Mutational analysis of a minibinder against a Txe/YoeB family toxin

The target was a Txe/YoeB family addiction module toxin from Pectinatus frisingensis, possibly one domain of the full protein.

Target sequence: MYKIQCYKKISAAFNKLKGSNKEIQTIIDNLRNDPFADSASYERLLGDLSGYYSLRIGSQHHLIYYILDNKKIVRIVHI

Starting binder, 84 residues: HMSEAERQMAEMTVREGLRDGLSEKEIAAKLIALPTYFRSIMQDAEDMREVDKKGDGENNPDIIPVDQVGEVLAKEAREKELNN

This is the structural model for those sequences.
């Protein structure tokens, strides 16, 4: 399973979103299991954000993250 | 002048708004806000790259397992209260 981590600077935003959004825990659990699953709805970002992914949360938020696959780590950089 | 990444996000914004049934005015408002949003993402990505140079997750206090976020924030709130 993948370890899901976030940057401390965005941890307050993550906690606030978790309190107001029912989807976030399911999204985190899915990322733990397989961030590259065929059923995953992520989008691979381009250009200066190449190597990052975007995953929609509800109607108003996106999870921006990258993956250290050799260590099985997903790191959230922006919400 | 938009970069490739910002243009991609603009396209995502329009596609998602149409799927959600947003009005043209609502989508335009999101597009007006997009450059500021994009710059915030770029800044966070740059800050994270700097944090990563200091060491990987388990020994880096600036990288937190998502399961610990509530505890870290509660600890910081207690420390702020005691220091006031």
């Amino acid at each position: 399973m993948y370890k899901i981590q976030c940057y401390k600077k965005i941890s307050a935003a993550f906690n606030k979103l978790k309190g107001s959004n029912k989807e976030i825990q399911t999204i985190i659990d899915n990322l733990r299991n397989d961030p590259f699953a065929d059923s995953a709805s992520y989008e691979r970002l381009l250009g200066d954000l190449s190597g990052y992914y975007s995953l929609r949360i509800g109607s108003q938020h996106h999870l921006i993250y990258y993956i250290l696959d050799n260590k099985k780590i997903v790191r959230i950089v922006h919400i | 002048h938009m970069s490739e990444a910002e243009r991609q996000m603009a396209e995502m914004t329009v596609r998602e708004g149409l799927r959600d049934g947003l009005s043209e005015k609502e989508i335009a408002a999101k597009l007006i806000a997009l450059p500021t949003y994009f710059r915030s993402i770029m800044q966070d990505a740059e800050d994270m790259r700097e944090v990563d140079k200091k060491g990987d997750g388990e020994n880096n206090p600036d990288i937190i397992p998502v399961d610990q976020v509530g505890e870290v924030l509660a600890k910081e709130a207690r420390e702020k209260e005691l220091n006031n």

The site comprised the target's loop at E43–L49, a strand surface including Y7, R56, H62 and H78, and the edge strand and helix at I4–N15. Binder helices 1 and 2 covered the first two regions, and a short strand and helix 3 covered the third. All structures and effects described here came from a prediction model and may not reflect real binding. Each variant carried mutations in the binder and was compared with the parent sequence, the best design up to that point.

1. E4D and Q8H altered helix 1, where E4 lay against target L46 and G47, and Q8 touched L45 and L46 and hydrogen-bonded to the target's backbone. In terms of predicted binding, this was neither a gain nor a loss. D4 barely reached the loop, while H8 kept the leucine contacts and hydrogen-bonded to target E43, perhaps compensating. Binder E16 lost its salt bridge with target R56.

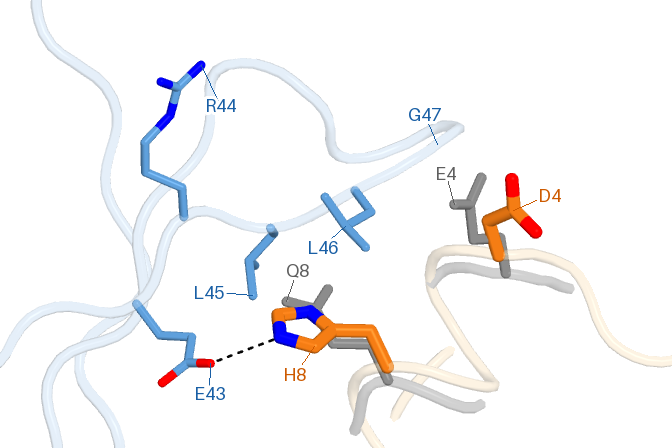
Q8H and E4D near target E43–G47, with old side chains in gray, new ones in orange and target residues in blue. Here and below, any dashes link polar atoms that lie close in one sampled model; the description keeps to bonds found in a majority of the models.

2. D20A removed helix 1's aspartate bridge to target R56, and S40Q replaced a helix 2 serine that grazed target H78. According to the structural model, the pair decreased binding. A20 made no steady contact, Q40 stayed marginal, and binder E16 also lost its bridge. Leaving the arginine without either acidic partner was the likely cost.

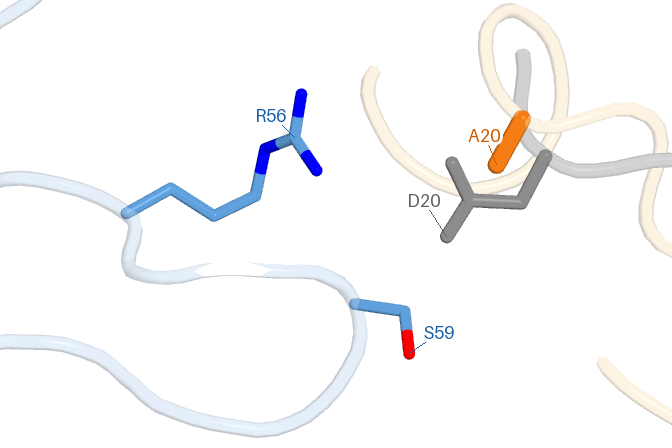
D20A with target R56 and S59.

3. Y37K and I41Y changed helix 2, where Y37 rested on target H78 and I41 on target L49, I64 and H78. Per the model, they probably lowered affinity. Y41 kept the same partners, but K37 left the histidine and only brushed target Q60. Either the lost ring contact or extra bulk at position 41 could have been responsible.

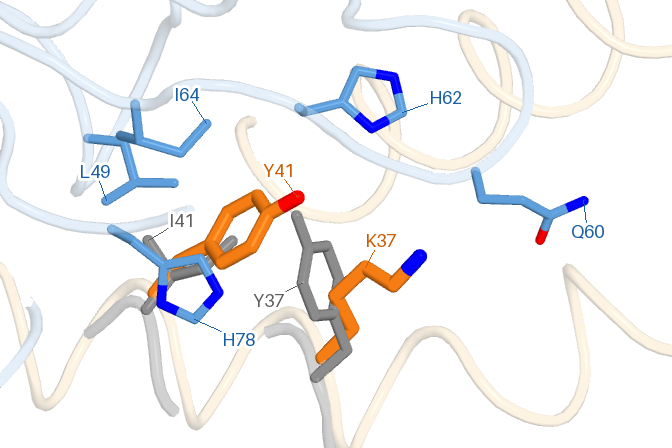
I41Y and Y37K with target L49, Q60, I64 and H78.

4. I63L and I64E changed the binder's strand. I63 touched target Q5 and R75, while binder I64 paired its backbone with target C6 and lay against K8. The variant was predicted to bind less avidly than the parent sequence. These contacts persisted and E64 hydrogen-bonded to target S11, but binder V69 lost its hold on target S11, F14 and N15. A polar side chain here may have unsettled helix 3.

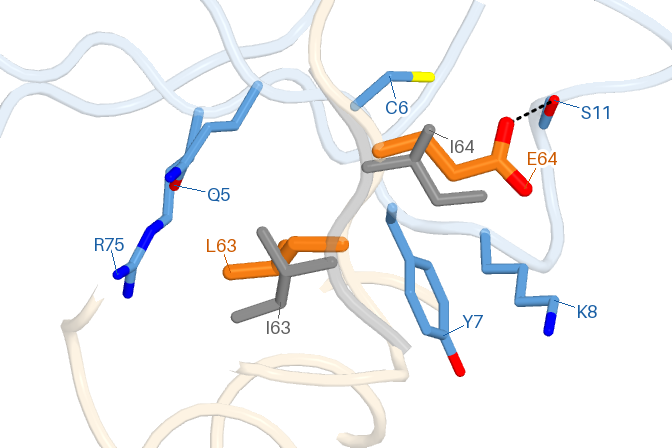
I64E and I63L with target Q5, C6, K8, S11 and R75.

5. E16L replaced a helix 1 glutamate bonded to target R56 and H62, and V66D replaced a helix 3 valine nestled against target I4, Q5, C6 and F14. The variant lost predicted affinity. L16 merely touched R56. D66 kept its backbone bond to target I4 and took over binder D67's salt bridge with target R32. Losing the polar bonds at 16 and placing charge in a nonpolar patch at 66 were both plausible penalties.

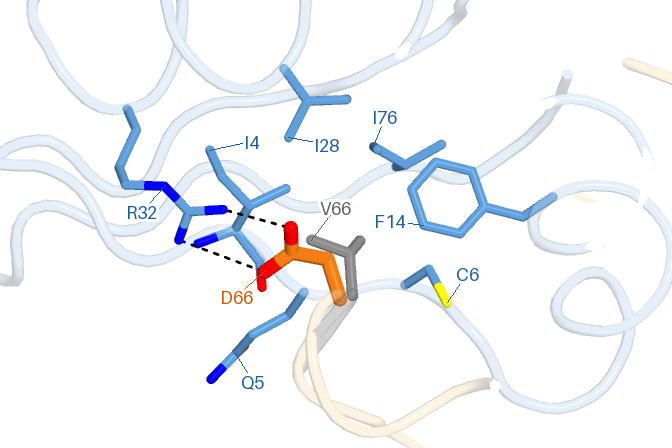
V66D with target I4, C6, F14 and R32.

6. A45V enlarged a helix 2 residue touching target Y52, and L73A shortened a helix 3 residue touching target A12 and N15. In the model, the mutant looked equivalent to the parent sequence. V45 still met Y52, and A73 lay against target S11 and N15. Both changes may have been harmless, or they may have offset each other.

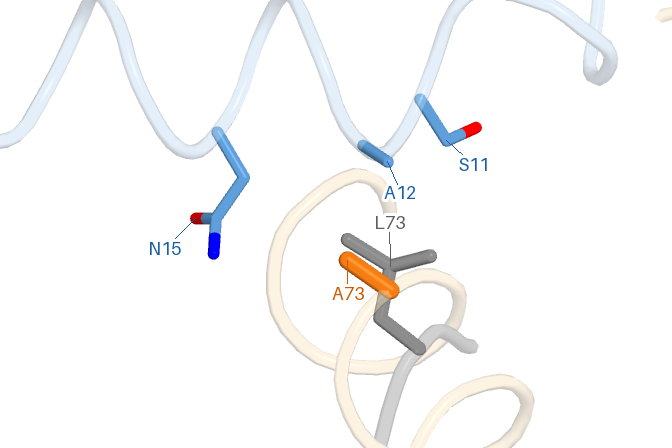
L73A with target S11, A12 and N15.

7. A45V, at the contact with target Y52, was paired with V51I, at helix 2's contact with target Y7. In terms of predicted binding, this was an improvement, and the variant became the parent sequence. Both residues kept their partners. Binder D52 gained packing and a hydrogen bond with Y7, although salt bridges to target K9 and R75 were lost. Slightly larger nonpolar groups probably fitted the tyrosines better, but neither mutation was tested alone.

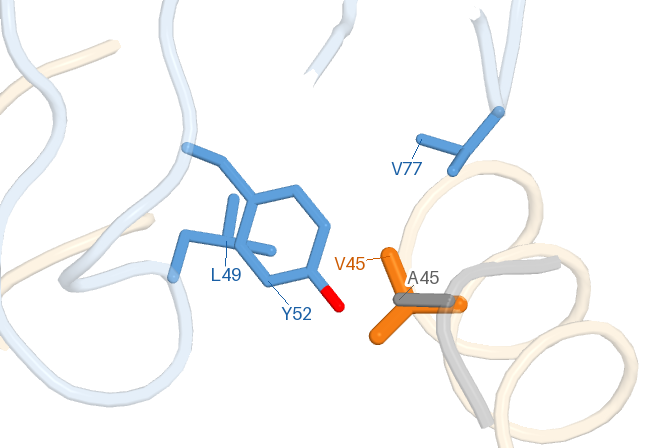
A45V with target L49, Y52 and V77.

8. D20W replaced the aspartate paired with target R56, and V69Y enlarged the helix 3 valine seated on target S11, F14 and N15. According to the structural model, binding decreased sharply. W20 lay on target R56, G58 and S59 without the salt bridge, and Y69 had no steady contact. The tyrosine was probably too large for the valine's place, compounding the lost charge pair.

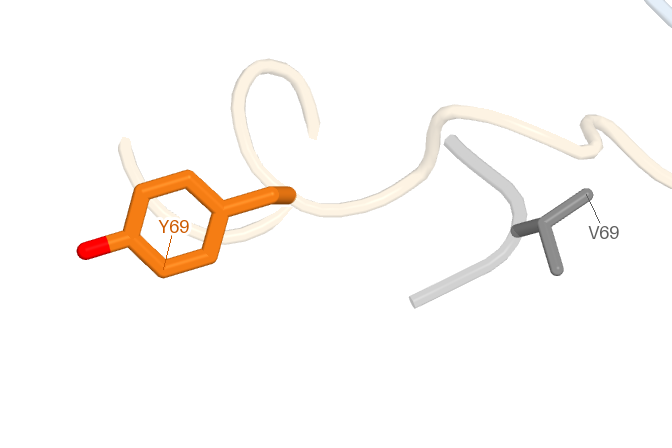
V69Y, with the old binder laid onto the new pose and no target residue close enough to draw.

9. A5R replaced a helix 1 alanine touching target L49, and G57L replaced a loop glycine barely reaching target R75. Per the model, they probably lowered affinity. R5 added target L46 and a salt bridge with D48, while L57 made no steady contact. Binder E4, M9 and Y37 each lost packing, suggesting that the arginine shifted the helices or the leucine strained the loop.

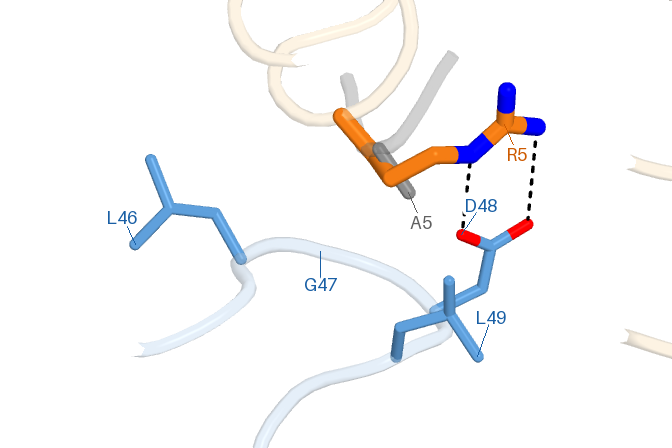
A5R with target L46–L49.

10. S40K and D44M changed helix 2, where S40 grazed target H78 and D44 hydrogen-bonded to it. The variant was expected to bind about as well as the parent sequence. K40 remained peripheral, while M44 packed against target Y7, K9 and V77. Nonpolar contact apparently made up for the lost hydrogen bond.

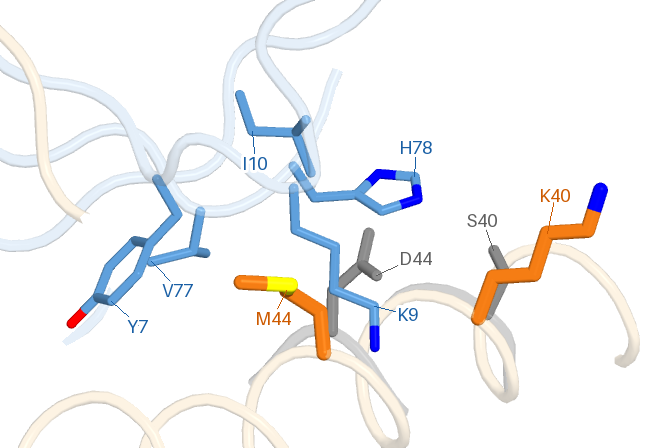
D44M and S40K with target Y7, K9, V77 and H78.

11. Y37F removed the hydroxyl from the ring resting on target H78, and R49Y replaced a helix 2 arginine at the fringe of target D48 and Y52. The variant lost predicted affinity. F37 only skimmed target H62 and H78, and Y49 made no steady contact. As in variant 3, replacing Y37 weakened the histidine contact, so the hydroxyl may have helped position the ring, although R49Y could also have contributed.

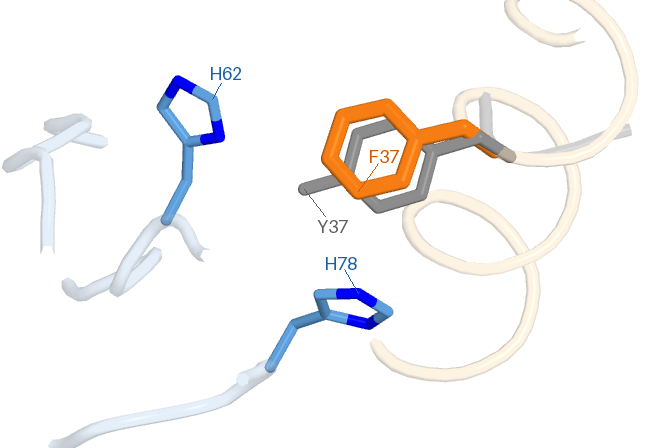
Y37F with target H62 and H78.

12. I64N replaced the strand isoleucine lying against target K8, and E76Q neutralized a helix 3 glutamate barely touching that lysine. In the model, the mutant looked like a large step backward. N64 kept the backbone pairing and hydrogen-bonded to target S11, but neither new residue held K8. Binder D52 also lost target Y7. The lysine's aliphatic stem probably needed nonpolar cover, and the lost negative charge may have added to the cost.

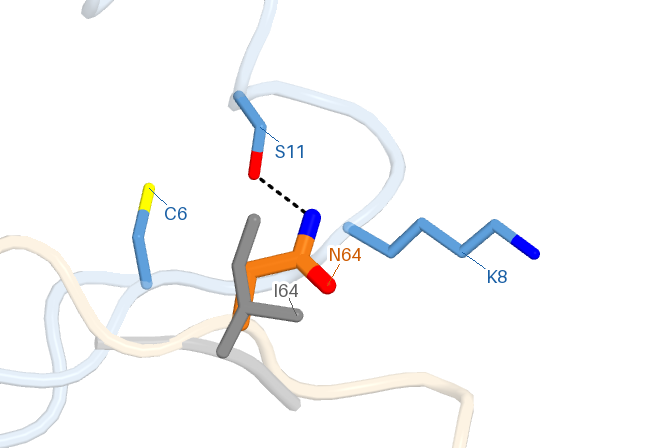
I64N with target C6, K8 and S11.

13. I64R changed the same neighbor of target K8, and L73K replaced the leucine on target S11, A12 and N15. In terms of predicted binding, this was a step backward. R64 retained the backbone bond and packed on K8 and S11, but brought like charges together, while K73 made no steady contact. Repulsion and lost helix packing were both likely causes.

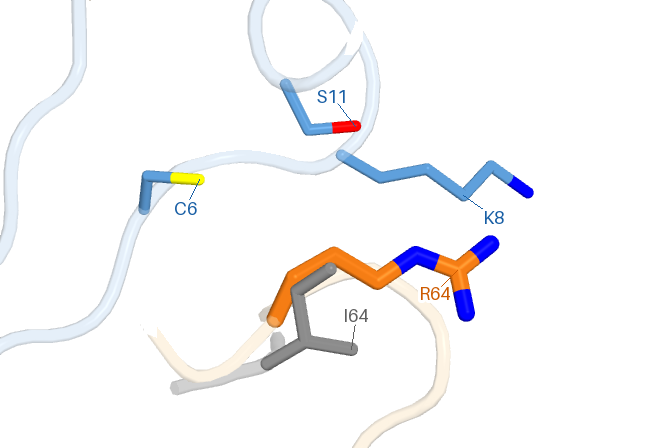
I64R with target C6, K8 and S11.

14. M48A shortened a helix 2 methionine contacting target Y7, K9, I10 and V77, and V72Y enlarged a helix 3 valine that scarcely reached target K8. According to the structural model, binding increased, and this variant became the parent sequence. A48 kept Y7 and V77, and Y72 packed against target K8 and S11. Salt bridges returned between binder D44 and target K9 and between binder D52 and target R75. The alanine may have let helix 2 settle while the ring covered the lysine, but their contributions were not separated.

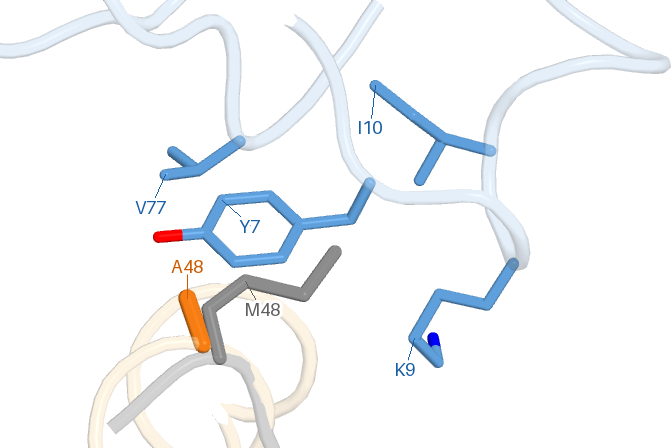
M48A with target Y7, K9, I10 and V77.

15. D62Q altered a loop residue whose backbone bonded to target K8, and V69Y again enlarged the valine on target S11, F14 and N15. The model indicated that affinity probably fell. Q62 kept the backbone bond, but Y69 had no steady contact and binder Y72 lost K8 and S11. Together with variant 8, this suggested that tyrosine at 69 displaced helix 3.

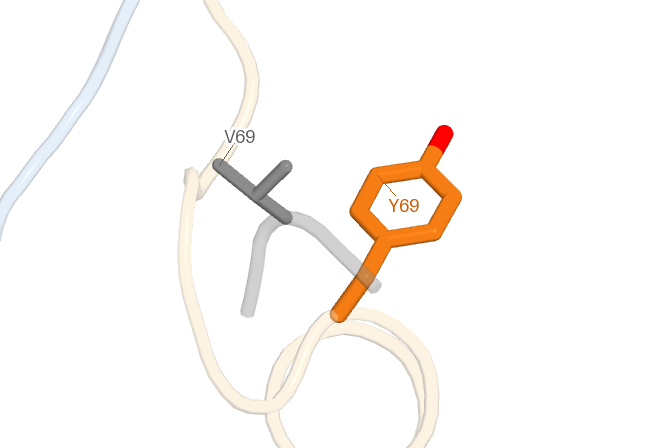
V69Y, showing the old binder laid onto the new pose, with no target residue near enough to draw.

16. E16I replaced the glutamate bonded to target R56 and H62, and Y72Q replaced the ring on target K8 and S11. The variant was predicted to bind less avidly than the parent sequence. I16 touched only R56 and Q72 only K8. New contacts from binder K30 and Y37 apparently did not compensate. As in variant 5, a nonpolar residue at 16 gave up the polar bonds, though losing the ring may also have mattered.

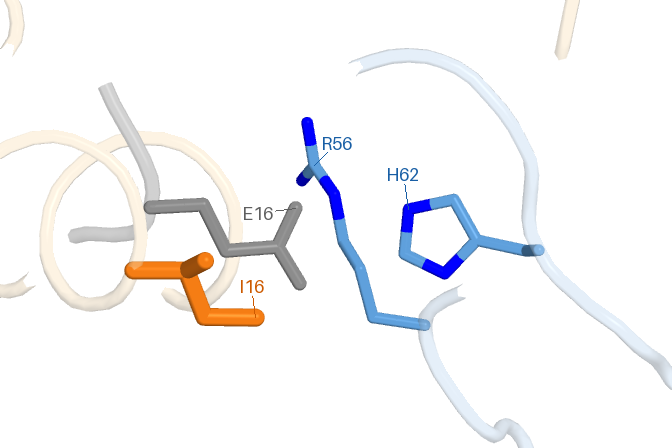
E16I with target R56 and H62.

17. E46R in helix 2 and E81K in helix 3 reversed the charges of residues with no steady target contact. The variant kept its predicted affinity and was not carried forward. Neither new side chain engaged the target, which probably explained the tolerance.

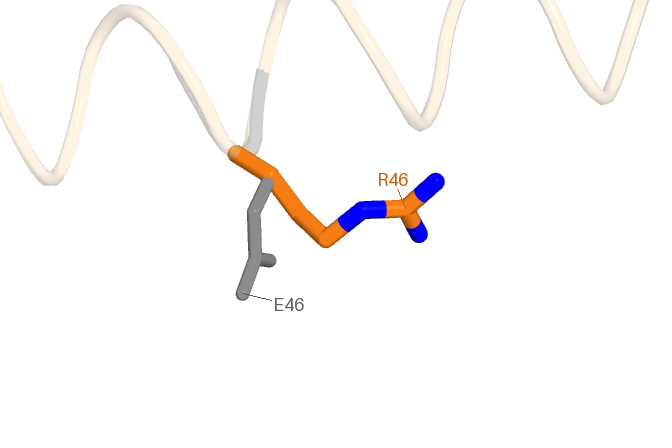
E46R, with no target residue close enough to draw.

18. Q8E and R15K changed helix 1, where Q8 bonded to the backbone of target R44 and L46, and R15 formed a salt bridge with target E43. In the model, the mutant looked like a step backward. E8 touched only L46, and K15 made no steady contact. The shorter lysine apparently missed E43, which may also have repelled the new glutamate.

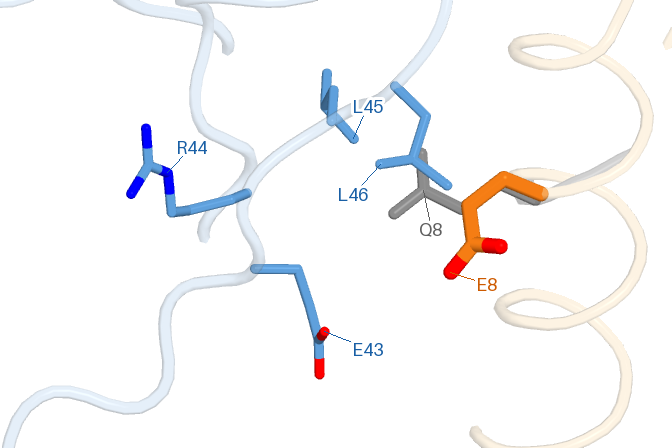
Q8E with target E43–L46.

19. E4K replaced the glutamate lying on target L46 and G47, and Q8L removed the amide bonded to that loop's backbone. In terms of predicted binding, this was neither a gain nor a loss. K4 barely reached the loop, while L8 packed against target E43, L45 and L46. As variant 1 also suggested, packing at position 8 could apparently substitute for the bonds to the backbone.

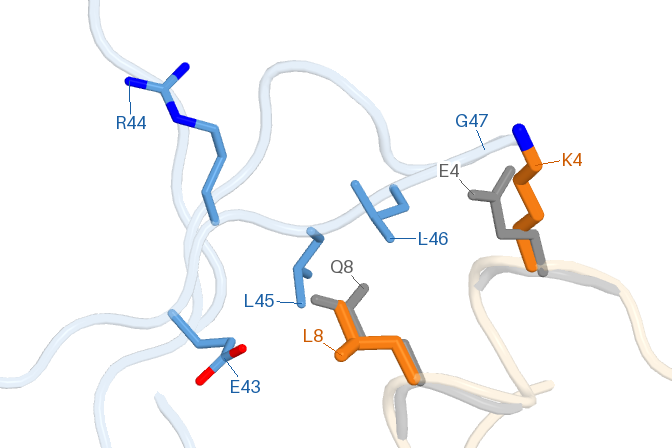
Q8L and E4K with target E43–G47.

The best design was variant 14, carrying A45V, M48A, V51I and V72Y. It was predicted to bind far better than the starting binder, with a confidently modelled interface.

Final sequence: HMSEAERQMAEMTVREGLRDGLSEKEIAAKLIALPTYFRSIMQDVEDAREIDKKGDGENNPDIIPVDQVGEYLAKEAREKELNN

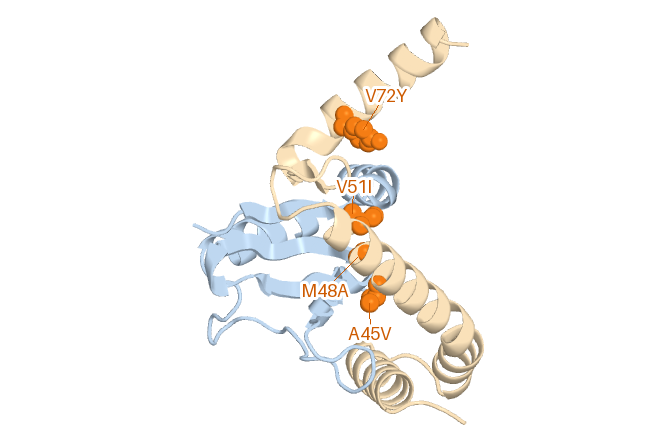
The final complex, with the target in pale blue, the binder in pale orange and side chains differing from the start as orange spheres.

Mutations were tested in pairs, so preferences at single positions remained inferences. On helix 1, the predictions favored acidic residues at 16 and 20 facing target R56, arginine at 15 facing target E43, and an uncharged residue at 8. On helix 2, they favored tyrosine at 37 and isoleucine at 41 near target H78, and compact nonpolar residues at 45, 48 and 51 against target Y52, V77 and Y7. Along the target's edge strand and helix, they favored backbone pairing with isoleucine at binder position 64, valines at 66 and 69, and tyrosine at 72 over target K8.

Binder positions 4, 44, 46 and 81 appeared tolerant. The predictions argued against polar or charged residues at 64 and 66, a large ring at 69, lysine at 73 and removal of the acids around target R56. A new hydrogen bond or salt bridge was generally not favored when it cost existing packing.